The target was a transporter from Bradyrhizobium, or possibly one domain of it. The site lay mostly across beta strands, where aromatic and aliphatic side chains mixed with serines and threonines, and extended into nearby loops.

Target sequence: MKLFNSMPVLLLAGLIAAPGHVLAGEHPDDDHHGAVLEIGSAGERGLNDGKTSFGPSLAVEVTPIEHWLEIEAGITSLFSKGGTEWEADLVFKKPFQLSKNVEFMAGVGPQWSSTSSFGAVAVLDFMIWTTPQFGWFVEPSYSYAFTRGHDQNLAVNVGLLIALPSR

The starting design was a 66-residue, two-helix minibinder: MSEKEAEKFAKEFAKLFKKLVKAGKKLDEAAEKGDSDDKYKKKRKEVLKAAKPYIDNFKKLIKASS

This is the structural model for those sequences.
């Protein structure tokens, strides 16, 4: 029962996800790409201790169910005065096509951290596709650790999208 | 990994990310203008060229972190 205070953002995101087929959007020449590579740079701030960190990120996103489910697996390395932290995420995202070139996603999933151990992350992911193969993303997120000091973090990851061929 | 090694990696990632952003902006310009297929393909290759060192440096960071 105490978990509802610890995970309000995650529960809301998971419970309120709307069907993606309500938003009608199309990419020119867009067929079903096999995967999307995300190359980014992240900044993070700890809400418990005010610690600021930043570093590179890499992620791959696949679309098992068109317009309904996208799955992202990513790894981030964050540098700070206290050392280097590694984060690994697996995020389940619901896409919404906002326009021909703009896609929004909301997602939740598990996160592992080398300093905070096991937890969860909630993300908002805005993707702007300037061509069918290349775009930009901005991904604000909130994370909560289930173990140790119950660390809470706010982060923003920004970078480039590269669509990989299907097959 | 030492604090000085991490700082070197962080500075290198910042430099490489700046180059990647510049290449992406040039590709956006080509797409917005509706440039020829050849010019668009050239800009696309430049984005991929800028992405490779970023990924390679990430691999180096993984090895340095054992």
């Amino acid at each position: 029962m105490k978990l509802f205070n610890s995970m309000p953002v995650l529960l809301l995101a998971g419970l309120i996800a709307a069907p993606g087929h309500v938003l009608a959007g199309e990419h020119p020449d867009d067929d079903h790409h096999g995967a999307v590579l995300e190359i980014g740079s992240a900044g993070e701030r700890g809400l418990n201790d005010g610690k600021t960190s930043f570093g590179p990120s890499l992620a791959v996103e696949v679309t098992p169910i068109e317009h309904w489910l996208e799955i992202e697996a990513g790894i981030t390395s964050l540098f700070s005065k206290g050392g280097t932290e590694w984060e690994a995420d697996l995020v389940f995202k619901k896409p919404f096509q906002l326009s021909k070139n703009v896609e929004f996603m909301a997602g939740v999933g598990p996160q592992w951290s080398s300093t905070s151990s096991f937890g969860a992350v909630a993300v908002l992911d805005f993707m702007i596709w300037t061509t069918p193969q290349f775009g930009w993303f901005v991904e604000p997120s909130y994370s909560y650790a289930f173990t140790r000091g119950h660390d809470q973090n706010l982060a923003v990851n920004v970078g480039l999208l590269i669509a990989l061929p299907s097959r | 990994m030492s604090e000085k090694e991490a700082e070197k990696f962080a500075k290198e990632f910042a430099k490489l990310f700046k180059k990647l952003v510049k290449a992406g902006k040039k590709l956006d310009e080509a797409a917005e203008k509706g440039d020829s297929d050849d010019k668009y393909k050239k800009k696309r290759k430049e984005v991929l060229k800028a992405a490779k060192p970023y990924i390679d440096n990430f691999k180096k960071l993984i090895k340095a972190s054992s």

Every structure and outcome here came from computation, not from an assay. Each mutant was made from the incumbent, meaning the best design so far. Swapped positions always belong to the binder, and the residues they touched belong to the target.

The first mutant combined F to M at position 9, in helix 1, with I to F at position 55, in helix 2. F9 had rested on target F79, and I55 on target I39. The takeaway for this pair was that predicted binding deteriorated. The mutant could not be placed reliably, and neither swap could be blamed individually. The starting design stayed.

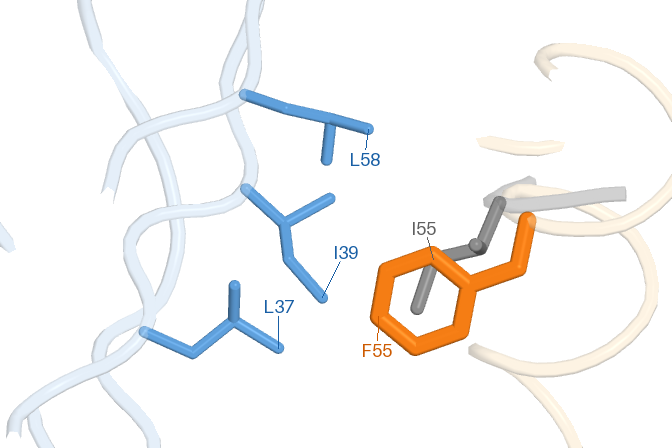
I to F at position 55, overlaid on the earlier pose, with the old side chain gray, the new one orange, and target L37, I39 and L58 blue. Here and below, any dashes link polar atoms that lie close in one sampled model; the text follows the consensus of the predictions, so the two can differ.

Next came L to F at position 20, a helix 1 residue that touched target L160. Predicted affinity worsened, and the swap was dropped. No dependable pose emerged, so it was only a guess that the larger, rigid ring fitted poorly.

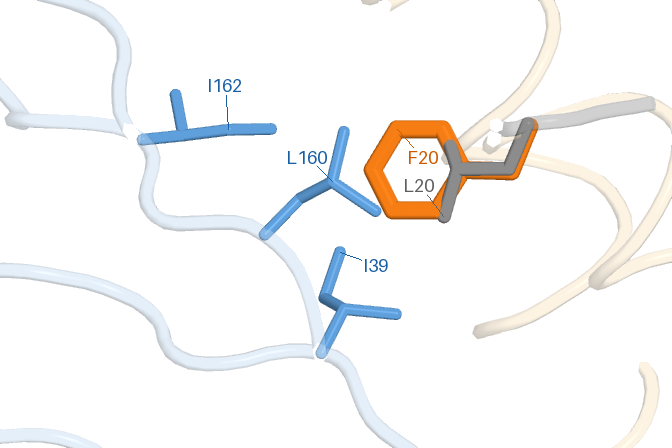
L to F at position 20, near target I39, L160 and I162.

L to E at position 20 was then paired with L to I at position 48, in helix 2. L20 had touched target L160, and L48 had touched F134 and I162. With these swaps, the modelled complex weakened, and both leucines stayed. Its geometry was uncertain. A carboxylate among greasy side chains could have been costly, but the branching change at 48 might also have mattered.

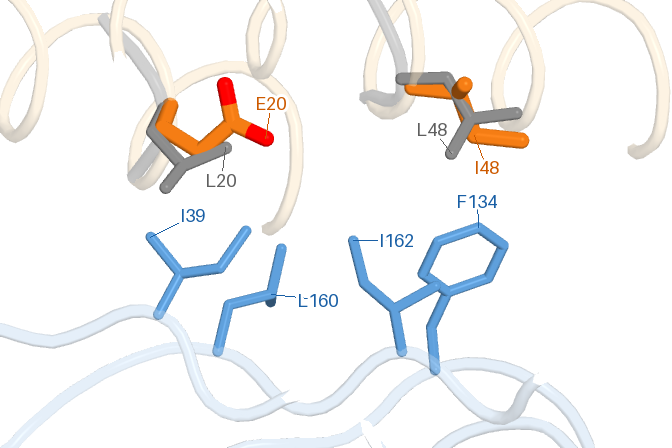
L to I at position 48 and L to E at position 20, overlaid on the earlier pose beside target I39, F134, L160 and I162.

F to H at position 13 changed a helix 1 ring that lay against target P56. Against this target, the swap made for a far better predicted binder, which became the incumbent. H13 kept P56, added packing with S41, F54 and G55, and hydrogen bonded to S41. Histidine probably suited this partly polar patch by offering a flat ring with hydrogen-bonding nitrogens. The gain came despite lost contacts elsewhere with target F79 and F134.

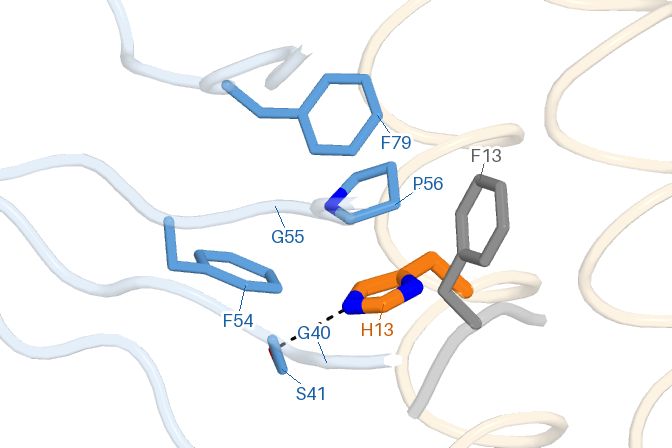
F to H at position 13, among target S41, F54, G55 and P56.

D to V at position 28 replaced a helix 1 aspartate that touched and hydrogen bonded to target T130 and W136. The mutant was predicted to underperform the incumbent badly and was discarded. It had no trustworthy pose, but valine's side chain cannot accept hydrogen bonds, which was a likely cause.

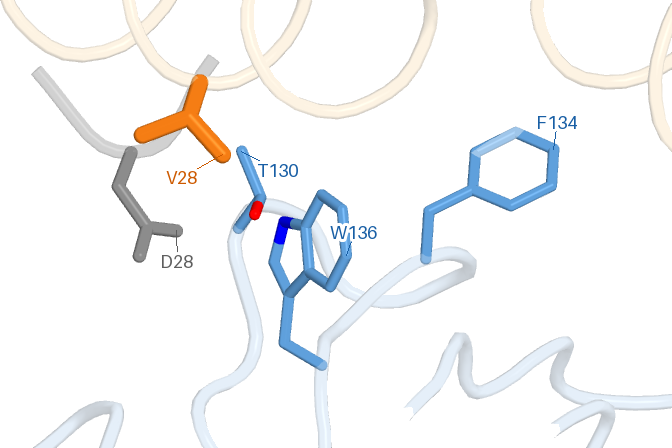
D to V at position 28, beside target T130, F134 and W136.

Another mutant carried K to E at position 19 and L to H at position 27, both in helix 1. K19 had no consistent target contact, while L27 leaned on F134. Following these swaps, the target was expected to be bound less well, so the incumbent stayed. E19 also lacked a steady partner, and H27 touched T131 as well as F134. Binder V47 regained target F134, while binder Y54 lost its packing against G40. These mixed changes did not explain the result.

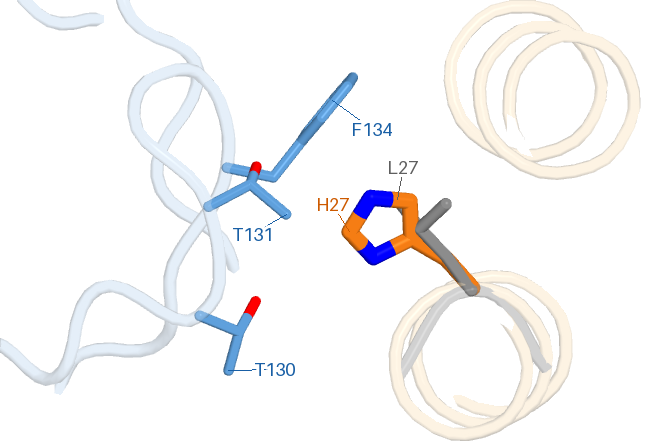
L to H at position 27, with the old binder overlaid on the new pose near target T130, T131 and F134.

E to Q at position 3 came with F to Y at position 17. E3 had only grazed target K81, whereas F17, in helix 1, lay over G40, S41 and G159. The upshot was that predicted binding deteriorated sharply, and neither swap was kept. No reliable placement was found. The close approach that glycines allow a ring may have left no room for tyrosine's hydroxyl, though that swap was not tested alone.

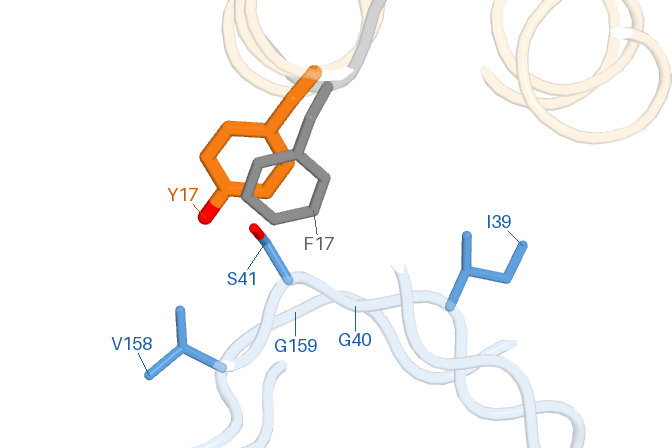
F to Y at position 17, overlaid on the earlier pose with target I39, G40, S41, V158 and G159.

L to M at position 20 replaced a leucine that by now touched both target I39 and L160. Computed affinity worsened, and leucine stayed. M20 kept both partners, while binder F58 gained target S57 and binder Y54 lost its G40 packing. The contacts gave no clear cause. Since phenylalanine had also lost, leucine's shape probably mattered beyond its hydrophobicity.

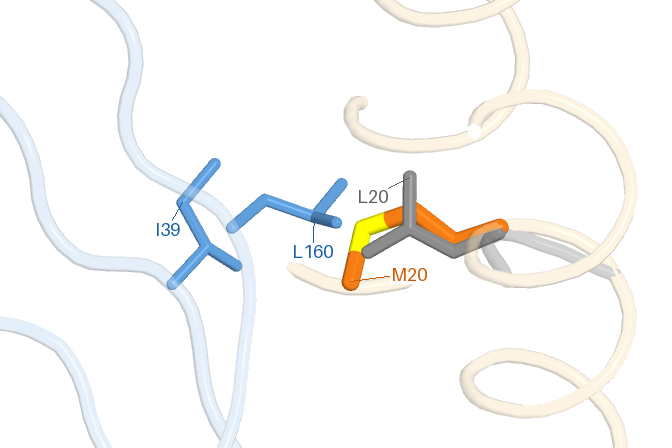
L to M at position 20, with the old binder overlaid on the new pose beside target I39 and L160.

V to L at position 21 enlarged a helix 1 side chain resting on target W136. Owing to this swap, the predicted complex weakened, so valine remained. L21 held W136 and also reached L160, while binder Y54 again lost its G40 packing. Extra bulk may have nudged the helices, but the contacts did not settle it.

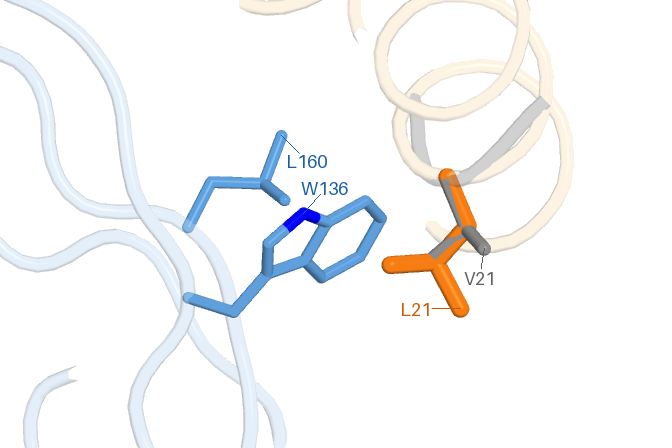
V to L at position 21, next to target W136 and L160.

A to Q at position 6 changed an alanine early in helix 1 that only brushed target F79 and T84. This made for a much better binder in the prediction, and a new incumbent. Q6 packed against F79 and G83 and hydrogen bonded to T84 and the backbone of S80. Binder I55 also picked up target L58. Glutamine's length apparently carried its amide to polar groups that a methyl could not engage.

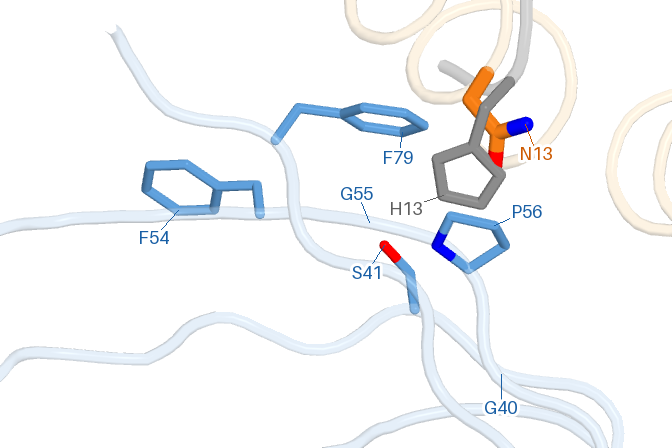
A to Q at position 6, with the old binder overlaid on the new pose near target F79, S80, G83 and T84.

D to M at position 28 again replaced the aspartate bonded to target T130 and W136. On assessment, its predicted binding fell far short of the incumbent's, and it was set aside. M28 still touched T130 but made neither hydrogen bond, and the binder lost packing elsewhere with target I39, L58 and I162. As with valine, a greasy side chain seemed a poor substitute for the carboxylate.

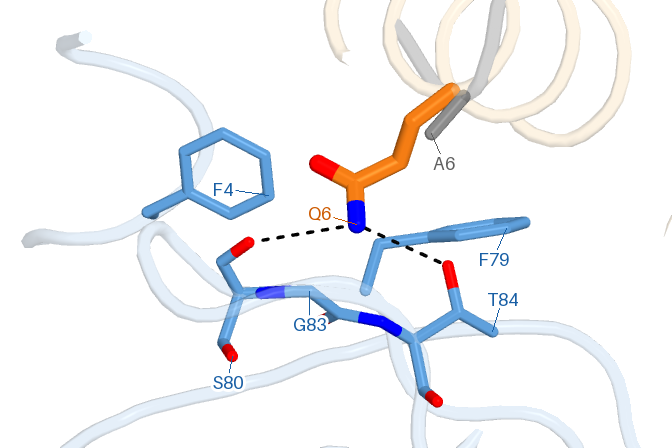
D to M at position 28, with target residues including T130, F134 and W136.

K to E at position 19 returned alongside L to I at position 61, in helix 2. K19 still had no regular partner, and L61 sat against target F79 and W86. After these swaps, the target was expected to be bound better than by the incumbent, and both were carried forward. E19 made no lasting contact, while I61 touched P56 and F79. Binder F58 left W86 and gained S57, T76 and S77, and binder Y54 lost L58 and its bond to the S57 backbone. Repacking around isoleucine was a plausible cause, but the charge reversal at 19 could have contributed.

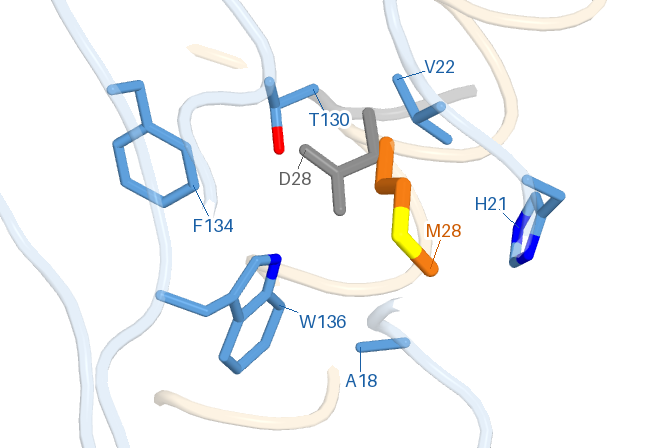
L to I at position 61, among target P56, S77, F79 and W86.

K to L at position 25 altered a helix 1 lysine lying against target W136. Here the takeaway was that predicted binding held about steady, so the incumbent kept its place. L25 touched W136 too, and binder Y54 recovered its bond to the target S57 backbone. Lysine's hydrocarbon stem presumably already supplied what leucine could offer.

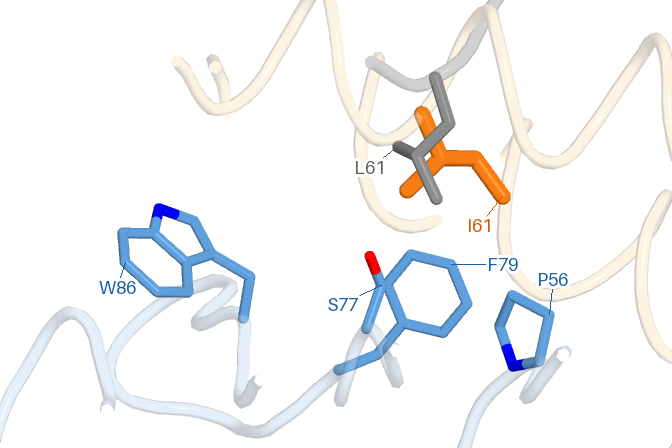
K to L at position 25, beside target W136.

D to E at position 28 added a methylene to the acid that bonded to target T130 and W136. Predicted affinity improved, and this mutant took over as the incumbent. E28 kept both hydrogen bonds and packed against T130, T131 and F134. The pose shifted: binder F17 gained target I39 and L160, and binder M1 gained F79, while H13 lost packing with S41, F54 and G55 but kept its S41 hydrogen bond. The longer reach probably let the binder resettle without releasing its polar anchor.

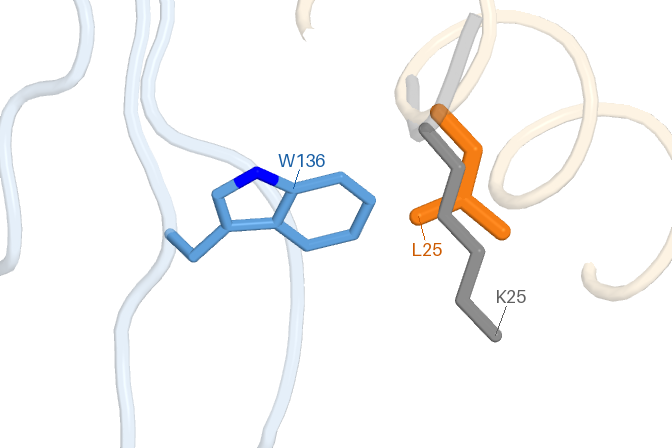
K to L at position 25, beside target W136.



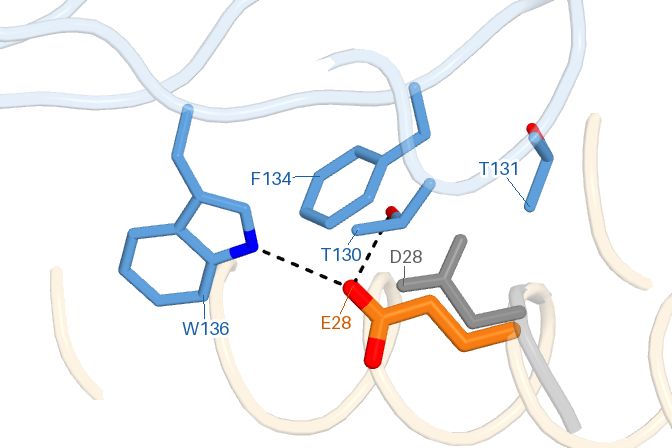
D to E at position 28, with the old binder overlaid on the new pose near target T130, T131, F134 and W136.

L to Q at position 20 was combined with E to L at position 28. L20 had nestled among target I39, L160 and I162, and E28 had bonded to T130 and W136. With this pair, the modelled complex weakened greatly, and the incumbent stood. Q20 kept the same neighbours, while L28 touched P19, T130 and T131 without hydrogen bonding, and binder A31 lost target T131. Losing the carboxylate fitted the earlier results at 28, though an amide in the hydrophobic patch may have added to the cost.

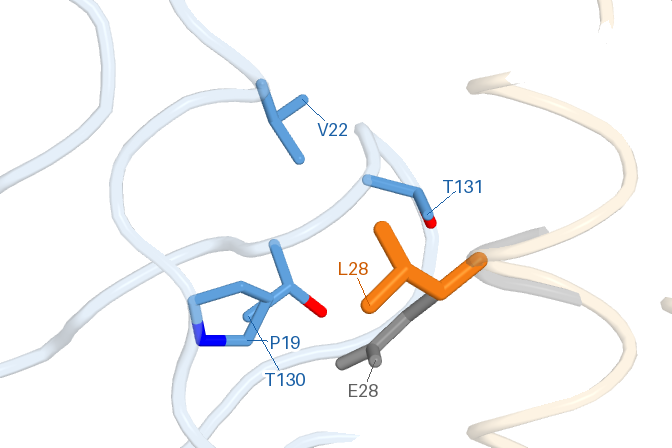
E to L at position 28, with the old binder overlaid on the new pose near target P19, V22, T130 and T131.

The best design overall carried Q6, H13, E19, E28 and I61. It was predicted to bind far better than the start, with a confidently modelled interface.

Its sequence was: MSEKEQEKFAKEHAKLFKELVKAGKKLEEAAEKGDSDDKYKKKRKEVLKAAKPYIDNFKKIIKASS

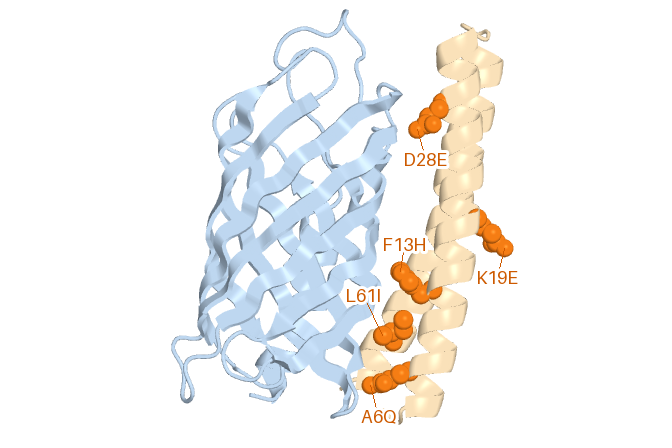
The whole final complex, with the target pale blue, the binder pale orange, and side chains that differ from the start as orange spheres.

For this target, the predictions favored a hydrophobic face held by well-placed hydrogen bonds. The polar anchors were glutamine at 6 for target S80, G83 and T84, histidine at 13 for S41, and a carboxylate at 28, preferably glutamate, for T130 and W136. Binder Y40, R44 and Y54 also made hydrogen bonds but were never varied.

For packing, the predictions favored keeping binder F17, L20 and V21 over the patch around target I39, W136 and L160, with F58 and I61 near target P56, although I61 was only tested together with E19. Position 25 accepted lysine or leucine. They disfavored nonpolar residues at 28, phenylalanine or asparagine at 13, and the bulkier or longer replacements tried at 20 and 21, even when those kept or added contacts.